# An antibody Fv against a Vogelbacteria deaminase domain

The binder covered a surface made of a helix, neighbouring strands and several loops on a CMP/dCMP-type deaminase domain-containing protein from Candidatus Vogelbacteria bacterium.

Target sequence: MNTKRTFRELALDIGRRSPCKIQVGAVLSDRKGRVISWGWNHYDDAHKSTVHAEEYAFKRANPDRIKTGGITLTVAGSHCNNHTSVYSRPCIGRCLKLVLKHKIKIIEYTTREGGWEKITVSSIK

Starting Fv sequence: VH: EVQLQQSGPELEKPGASVKISCMASGYTFTYYTMNWVKQSNGKSLEWIGNIYPGDGKTRYNQKFKDKATLTVDKSSSTAYMQLKSLTSEDSAVYYCARGDGDDQKNNALDYWGQGTSVTVSS VL: DIVMTQSPATLSVTPGDRVSLSCRASQSIDFYLHWYQQKSHESPRLLIKYALLSTIPSRFSGSGSGSDFTLSINSVEPEDVGVYYCQNSGGSVYTFGSGTKLEIK

Backbone model:
């Protein structure tokens, strides 16, 4: 697919699938700019727990494609009612551990001001 | 571009008070905590406390609770720190620094002011 | 308060060296550890946040979690001279290490 939609725009669109008040979408992409997987936050009734968008994206990913390295995680948050931007940095607990486990190189996420922050996971080469 | 511009150097006598300002620009002032840090002798860094301009809530390092008072003026995007009952131990450089996250508790300090030198004559 | 212990106090190096600076917390702070560089006559500058994350690609990298953390410089340049501080934000009071001074031989 050769549309000019950015991964940031895709993450926002994916977040629209979330049933939550704060809608979060996550996209994993490779160094060639190809989508590996995506996910959105939702509630897992069977385990009485919240599934984060990042966790769901990793769960759905083909692990062989993640192993190639240079992976970018793009996370977008917004309010379900008015679609204003929400700070969406991956949580320090579960999600940052997944970032390290899967050797994610770049993380992008929304800020409350409608912009984005792009950061490098410095321990990953 | 985020900028934090602090007021100029202060020279005071023991027992006086000073009020240091930190004017923020380039971001939404009410969305991030403003932190204050003391640096003594160009070495030791100590966190004094922070204030969240959105609601005016403060957190203080207990060591500075009776020394410093943190306030904000949202209309001018300016944070203030008042130091009272100055002694020579208060001679230091004081920085304002922005907290980076949406959580008011566990922040990195991502942008710093230029520092304000306070000298208390003996 | 959580005590942050940095070592060494001073590190003298040759340009091009790979170096590691240590920071240890007196109790677990998970990933709530940040690194700052302060050059002479300047304000501190955030290098690494949350142990691992850099906002600008650089020769600096961070590693560790819990109570033991490392800042690495993969090839030291003369402009890296300064003092490096670690900072805890996992406790109720933010605390800083005493710093590691990096200097050129």
């Amino acid at each position: 697919m050769n549309t000019k939609r950015t991964f940031r725009e895709l993450a926002l669109d994916i977040g629209r699938r979330s049933p939550c008040k704060i809608q979060v979408g996550a996209v994993l992409s490779d160094r060639k700019g190809r989508v590996i997987s995506w996910g959105w936050n939702h509630y897992d009734d069977a385990h009485k727990s919240t599934v984060h968008a990042e966790e769901y994206a990793f769960k759905r990913a083909n692990p062989d494609r993640i192993k190639t390295g240079g992976i970018t995680l793009t996370v977008a948050g917004s309010h379900c009612n008015n679609h204003t931007s929400v700070y969406s940095r991956p949580c320090i607990g579960r999600c940052l551990k997944l970032v390290l486990k899967h050797k994610i190189k770049i993380i992008e996420y929304t800020t409350r001001e409608g912009g984005w922050e792009k950061i490098t996971v410095s321990s990953i080469k | 571009e985020v900028q934090l511009q602090q007021s100029g150097p202060e020279l005071e006598k023991p027992g006086a008070s000073v009020k240091i300002s930190c004017m923020a620009s380039g971001y939404t002032f009410t969305y991030y905590t403003m932190n204050w840090v003391k640096q003594s002798n160009g070495k030791s860094l100590e966190w004094i406390g922070n204030i969240y301009p959105g609601d005016g809530k403060t957190r203080y390092n207990q060591k500075f609770k009776d020394k410093a008072t943190l306030t904000v003026d949202k209309s001018s995007s300016t944070a203030y720190m008042q130091l009272k009952s100055l002694t020579s131990e208060d001679s230091a450089v004081y920085y304002c620094a922005r907290g980076d996250g949406d959580d008011q508790k566990n922040n990195a300090l991502d942008y710093w002011g230029q520092g304000t030198s306070v000298t208390v004559s003996s | 308060d959580i005590v942050m212990t940095q070592s060494p106090a001073t590190l003298s190096v040759t340009p091009g060296d790979r170096v590691s600076l240590s920071c240890r917390a007196s109790q677990s702070i998970d990933f709530y550890l940040h690194w700052y560089q302060q050059k002479s006559h300047e304000s501190p500058r955030l290098l690494i946040k949350y142990a691992l994350l850099s906002t600008i690609p650089s020769r600096f990298s961070g590693s560790g979690s819990g109570s033991d953390f490392t800042l690495s410089i993969n090839s030291v340049e003369p402009e890296d001279v300064g003092v490096y501080y670690c900072q805890n934000s996992g406790g109720s009071v933010y605390t800083f290490g005493s710093g590691t001074k990096l200097e050129i031989k």

The heavy chain (HC) met the target's loop residues Y87, R112 and E113. The light chain (LC) lay over I92, the helix at L96 and K97, and the stretch from I119 to S122. Binder residues carry HC or LC, unprefixed residues belong to the target, and numbering is sequential along each chain.

All structures were computed, and every effect was inferred by comparing predicted interface scores, with nothing measured. Each mutant was built on and compared with the template, the best design up to that point.

## CDR-H1 and the target strand

HC Y31F + LC S54Q was predicted to be beneficial. In CDR-H1, phenylalanine rested against R112 and E113 as tyrosine had, suggesting that the hydroxyl was dispensable. In CDR-L2, glutamine kept the backbone hydrogen bond to T120, and its longer side chain added packing against that residue. Neither mutation was tested alone, and both entered the template.

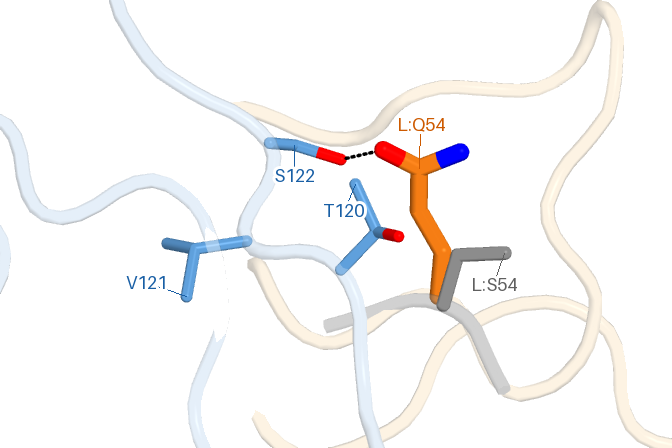
LC S54Q is shown beside target T120, V121 and S122, with the old side chain gray, the new one orange and target residues blue. Throughout, dashed lines are the polar contacts of just the one model drawn; the text counts only contacts that most of the models share.

HC Y27A + HC Y32W was inferior by the score. HC position 27 only grazed E113 with either side chain, while tryptophan at HC 32 preserved both the hydrogen bond and the packing with E113. The contacts did not explain the decline, and the template was kept.

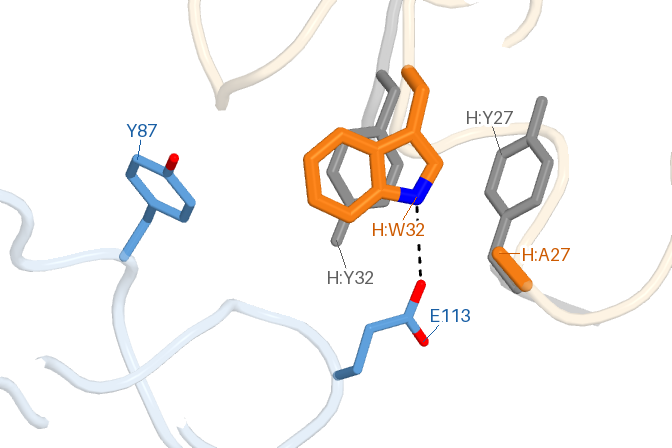
HC Y32W and HC Y27A are shown with target Y87 and E113.

## The loops around Y87 and R89

HC D102L + LC D30N was predicted to be strongly deleterious, and the mutant could not be placed reliably on the target. In the template, HC D102 of CDR-H3 lay against Y87, and LC D30 of CDR-L1 brushed I92 and G93. Removing two negative charges near a surface rich in arginine and lysine may have been costly.

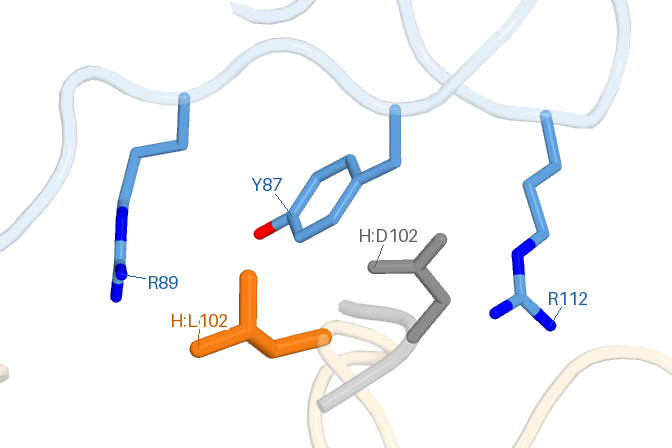
HC D102L is shown with target Y87, R89 and R112.

The triple mutant HC Y27W + HC D100G + LC Y50L was also far inferior by the score, with no dependable binding mode. HC Y27 had been peripheral, but HC D100 had formed a salt bridge with R89, and LC Y50 had hydrogen-bonded to R89 while packing against it and I92. Glycine and leucine side chains could supply neither polar interaction, so R89 plausibly lost two partners at once.

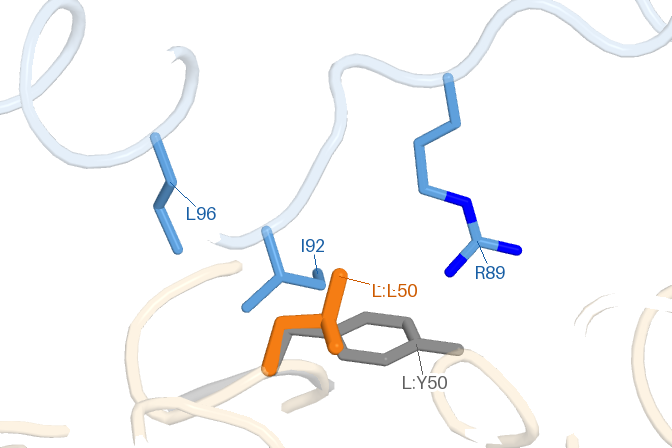
LC Y50L is shown with target R89, I92 and L96.

## The R112 loop and the light-chain contacts

A large reduction in affinity was expected from HC Y52N + LC Q54S. HC Y52, in CDR-H2, had hydrogen-bonded to R112, whereas the shorter asparagine made no lasting contact. Serine at LC 54 retained the backbone bond to T120 but gave up the packing. HC D102 exchanged its contact with Y87 for a salt bridge with R112, which apparently did not compensate.

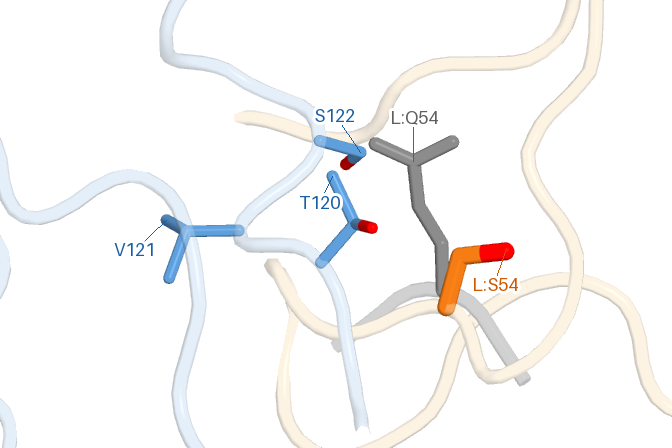
LC Q54S is shown with target T120, V121 and S122.

HC F31G + LC F31H + LC Q54S was predicted to be harmful. Glycine replaced the ring's packing on R112 and E113 with a backbone hydrogen bond to R112, and HC Y52 lost its own bond to that arginine. LC F31 had covered I92, L96, K97 and L100, but the more polar histidine reached only the two leucines. With serine again shedding the T120 packing, the mutant probably buried less surface on both chains.

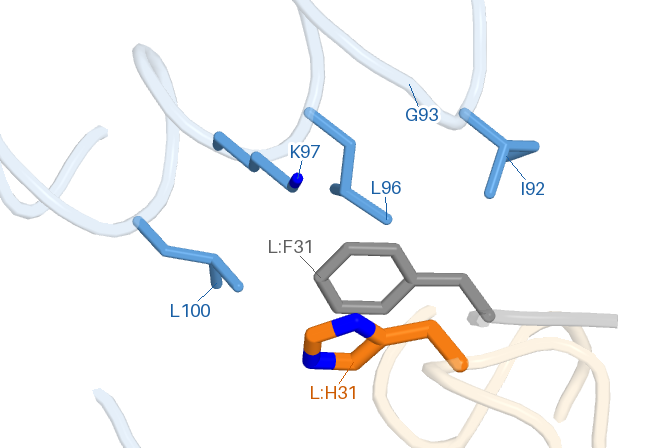
LC F31H is shown with target I92, G93, L96, K97 and L100.

HC Y32N + HC G101F + LC Q54L was predicted to be highly deleterious. Some contacts grew: phenylalanine packed on Y87 and R89 where glycine had hardly reached Y87, leucine lay against both T120 and S122, and HC D102 paired with R112. However, asparagine at HC 32 abandoned the hydrogen bond and packing with E113, and LC F31 lost I92. The added bulk seemingly could not make up for these losses, and the template stayed unchanged.

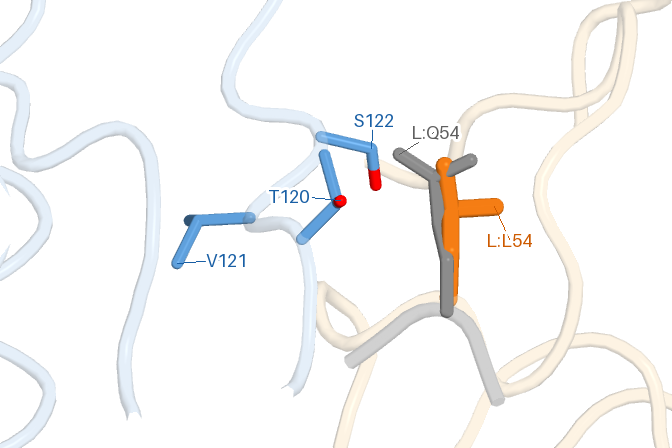
LC Q54L is shown with target T120, V121 and S122.

## CDR-H3 and the target helix

HC G101D + HC N107Q + LC L52V was expected to enhance affinity. Aspartate turned glycine's glancing contact with Y87 into packing and brought a negative charge near R89. HC 107 had no persistent target contact before or after. Valine at LC 52 kept the contact with L100 and the backbone bonds to S122, and also touched L96, so a compact branched side chain seemed to suit the helix. All three mutations were carried forward, their separate contributions unresolved.

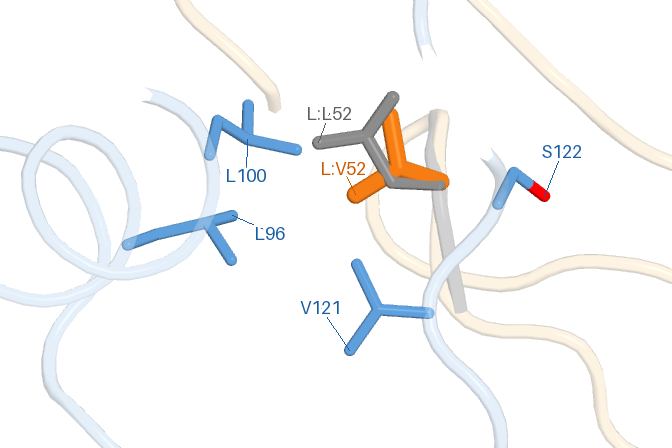
LC L52V is shown with target L96, L100, V121 and S122.

## The aromatic residues facing R112 and E113

HC Y32R + HC Y52G proved far inferior by the score and yielded no trustworthy model of the complex. It removed one tyrosine that packed on E113 and another that hydrogen-bonded to R112. Arginine might in principle have paired with E113, but it also introduced a positive charge near R112.

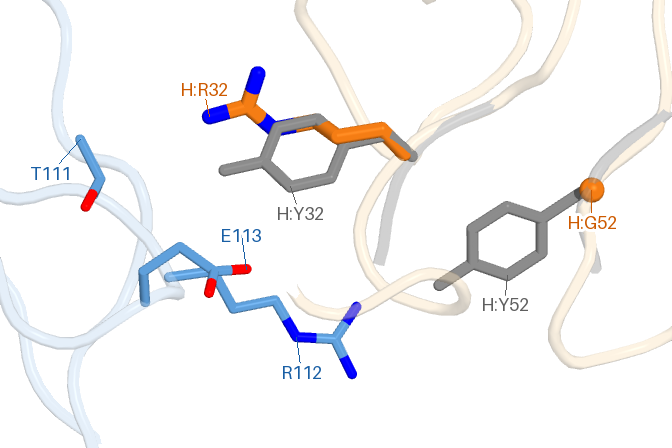
HC Y32R and HC Y52G are shown with target T111, R112 and E113, with the mutant laid onto the earlier design's pose.

HC F31R + LC Q54Y was predicted to be very harmful, and its position on the target was likewise uncertain. Arginine replaced a ring that had rested on R112 and E113, possibly causing repulsion from R112. Tyrosine replaced a flexible glutamine that, in this template, both packed on T120 and hydrogen-bonded to S122. Either change could have been responsible.

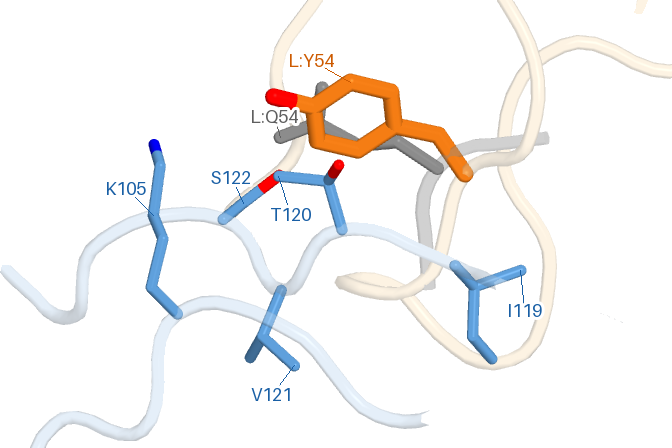
LC Q54Y is shown with target K105, I119, T120, V121 and S122.

## E117 and the surrounding interface

HC D110R + LC F31L was superior by the score. Aspartate at HC 110 had made no stable target contact, whereas the longer, oppositely charged arginine formed a salt bridge with E117. Leucine at LC 31 still covered I92, L96 and L100, though not K97, so an aromatic ring appeared unnecessary there.

Nearby, HC D100 gained a hydrogen bond to Y87 but sat close to the like-charged E117, HC D102 packed on R112, and LC V52 lost L96. The salt bridge was a plausible source of the gain, although it was not isolated. This mutant became the template.

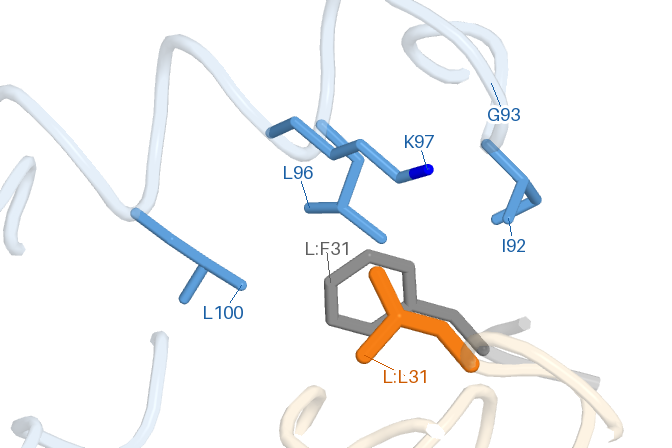
LC F31L is shown with target I92, G93, L96, K97 and L100.

HC F31P + HC Y32L + HC D102S was expected to reduce affinity sharply. Proline and leucine both packed on R112, but neither kept the contact that its aromatic predecessor had made with E113. Serine lost the packing of HC D102 on R112, and the HC Y52 hydrogen bond disappeared. Small nonpolar side chains thus seemed poor substitutes for the two rings.

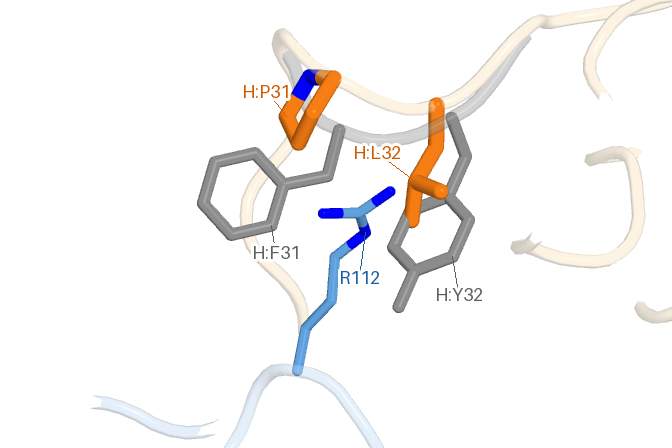
HC F31P and HC Y32L are shown with target R112, with the old binder laid onto the new pose.

For HC D101A + LC V52L + LC Q54T, the predicted effect was strongly deleterious. Alanine still touched Y87 but could not keep the salt bridge that HC D101 made with R89 in this template. Threonine held only the backbone bond to T120, forfeiting the packing there and the hydrogen bond to S122. Leucine added packing on S122 and LC Y50 regained its bond to R89, but hydrogen bonds from HC T28 to E113 and HC Y52 to R112 were lost, as was the contact of LC L31 with L100.

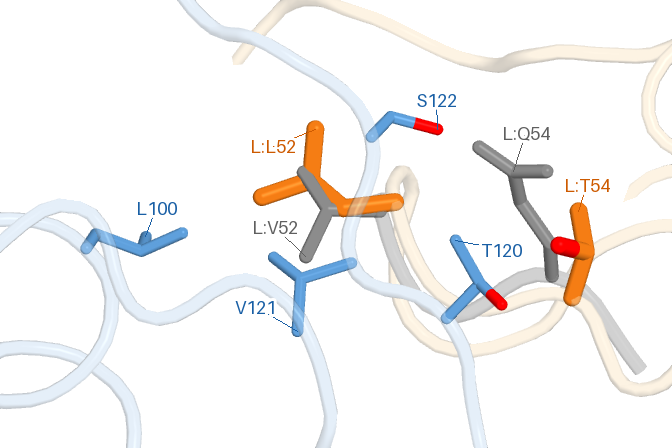
LC V52L and LC Q54T are shown with target L100, T120, V121 and S122.

HC T28N + HC D103W + LC Y50I was predicted to be harmful. Asparagine kept the backbone hydrogen bond to E113 but lost the second bond that threonine had made. HC 103 did not engage the target as either residue. Isoleucine extended the packing of LC 50 from R89 and I92 to L96, while HC D100 lost its bond to Y87. The lost hydrogen bonds may have outweighed the added packing, and the template was retained.

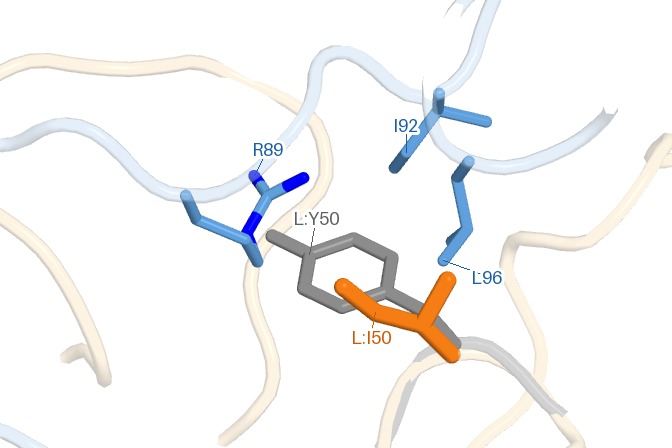
LC Y50I is shown with target R89, I92 and L96.

## What the target surface favored

The best design carried HC Y31F + G101D + N107Q + D110R and LC F31L + L52V + S54Q. It was far superior to the starting Fv by the score, and its interface was predicted with confidence.

Final Fv sequence: VH: EVQLQQSGPELEKPGASVKISCMASGYTFTFYTMNWVKQSNGKSLEWIGNIYPGDGKTRYNQKFKDKATLTVDKSSSTAYMQLKSLTSEDSAVYYCARGDDDDQKNQALRYWGQGTSVTVSS VL: DIVMTQSPATLSVTPGDRVSLSCRASQSIDLYLHWYQQKSHESPRLLIKYAVLQTIPSRFSGSGSGSDFTLSINSVEPEDVGVYYCQNSGGSVYTFGSGTKLEIK

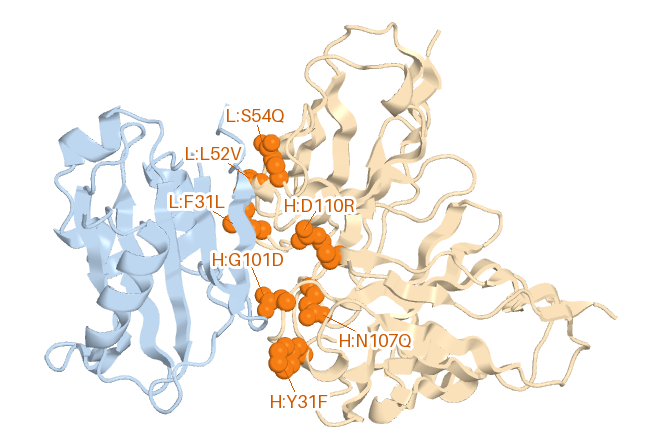
The whole final complex is shown with the target pale blue, the binder pale orange and the side chains that differ from the start as orange spheres.

Because mutations always came in groups, these preferences remained inferences. At R112 and E113, the predictions favored phenylalanine at HC 31, tyrosines at HC 32 and 52, and a hydrogen-bonding threonine at HC 28. Aspartates at HC 100 to 102 suited Y87, R89 and R112, while E117 paired with HC R110 and LC K49, and K97 with LC D30.

The nonpolar patch of I92, L96 and L100 was best matched by leucine at LC 31, valine at LC 52 and tyrosines at LC 32 and 50, with LC L53 extending the packing to I107, I119 and V121. T120 and S122 took backbone hydrogen bonds from CDR-L2, supplemented by a long polar glutamine at LC 54.

The predictions disfavored removing the heavy-chain rings facing R112 and E113, placing arginine at HC 31 or 32, neutralizing the aspartates at HC 100 to 102, and trading hydrogen bonds for extra hydrophobic contact.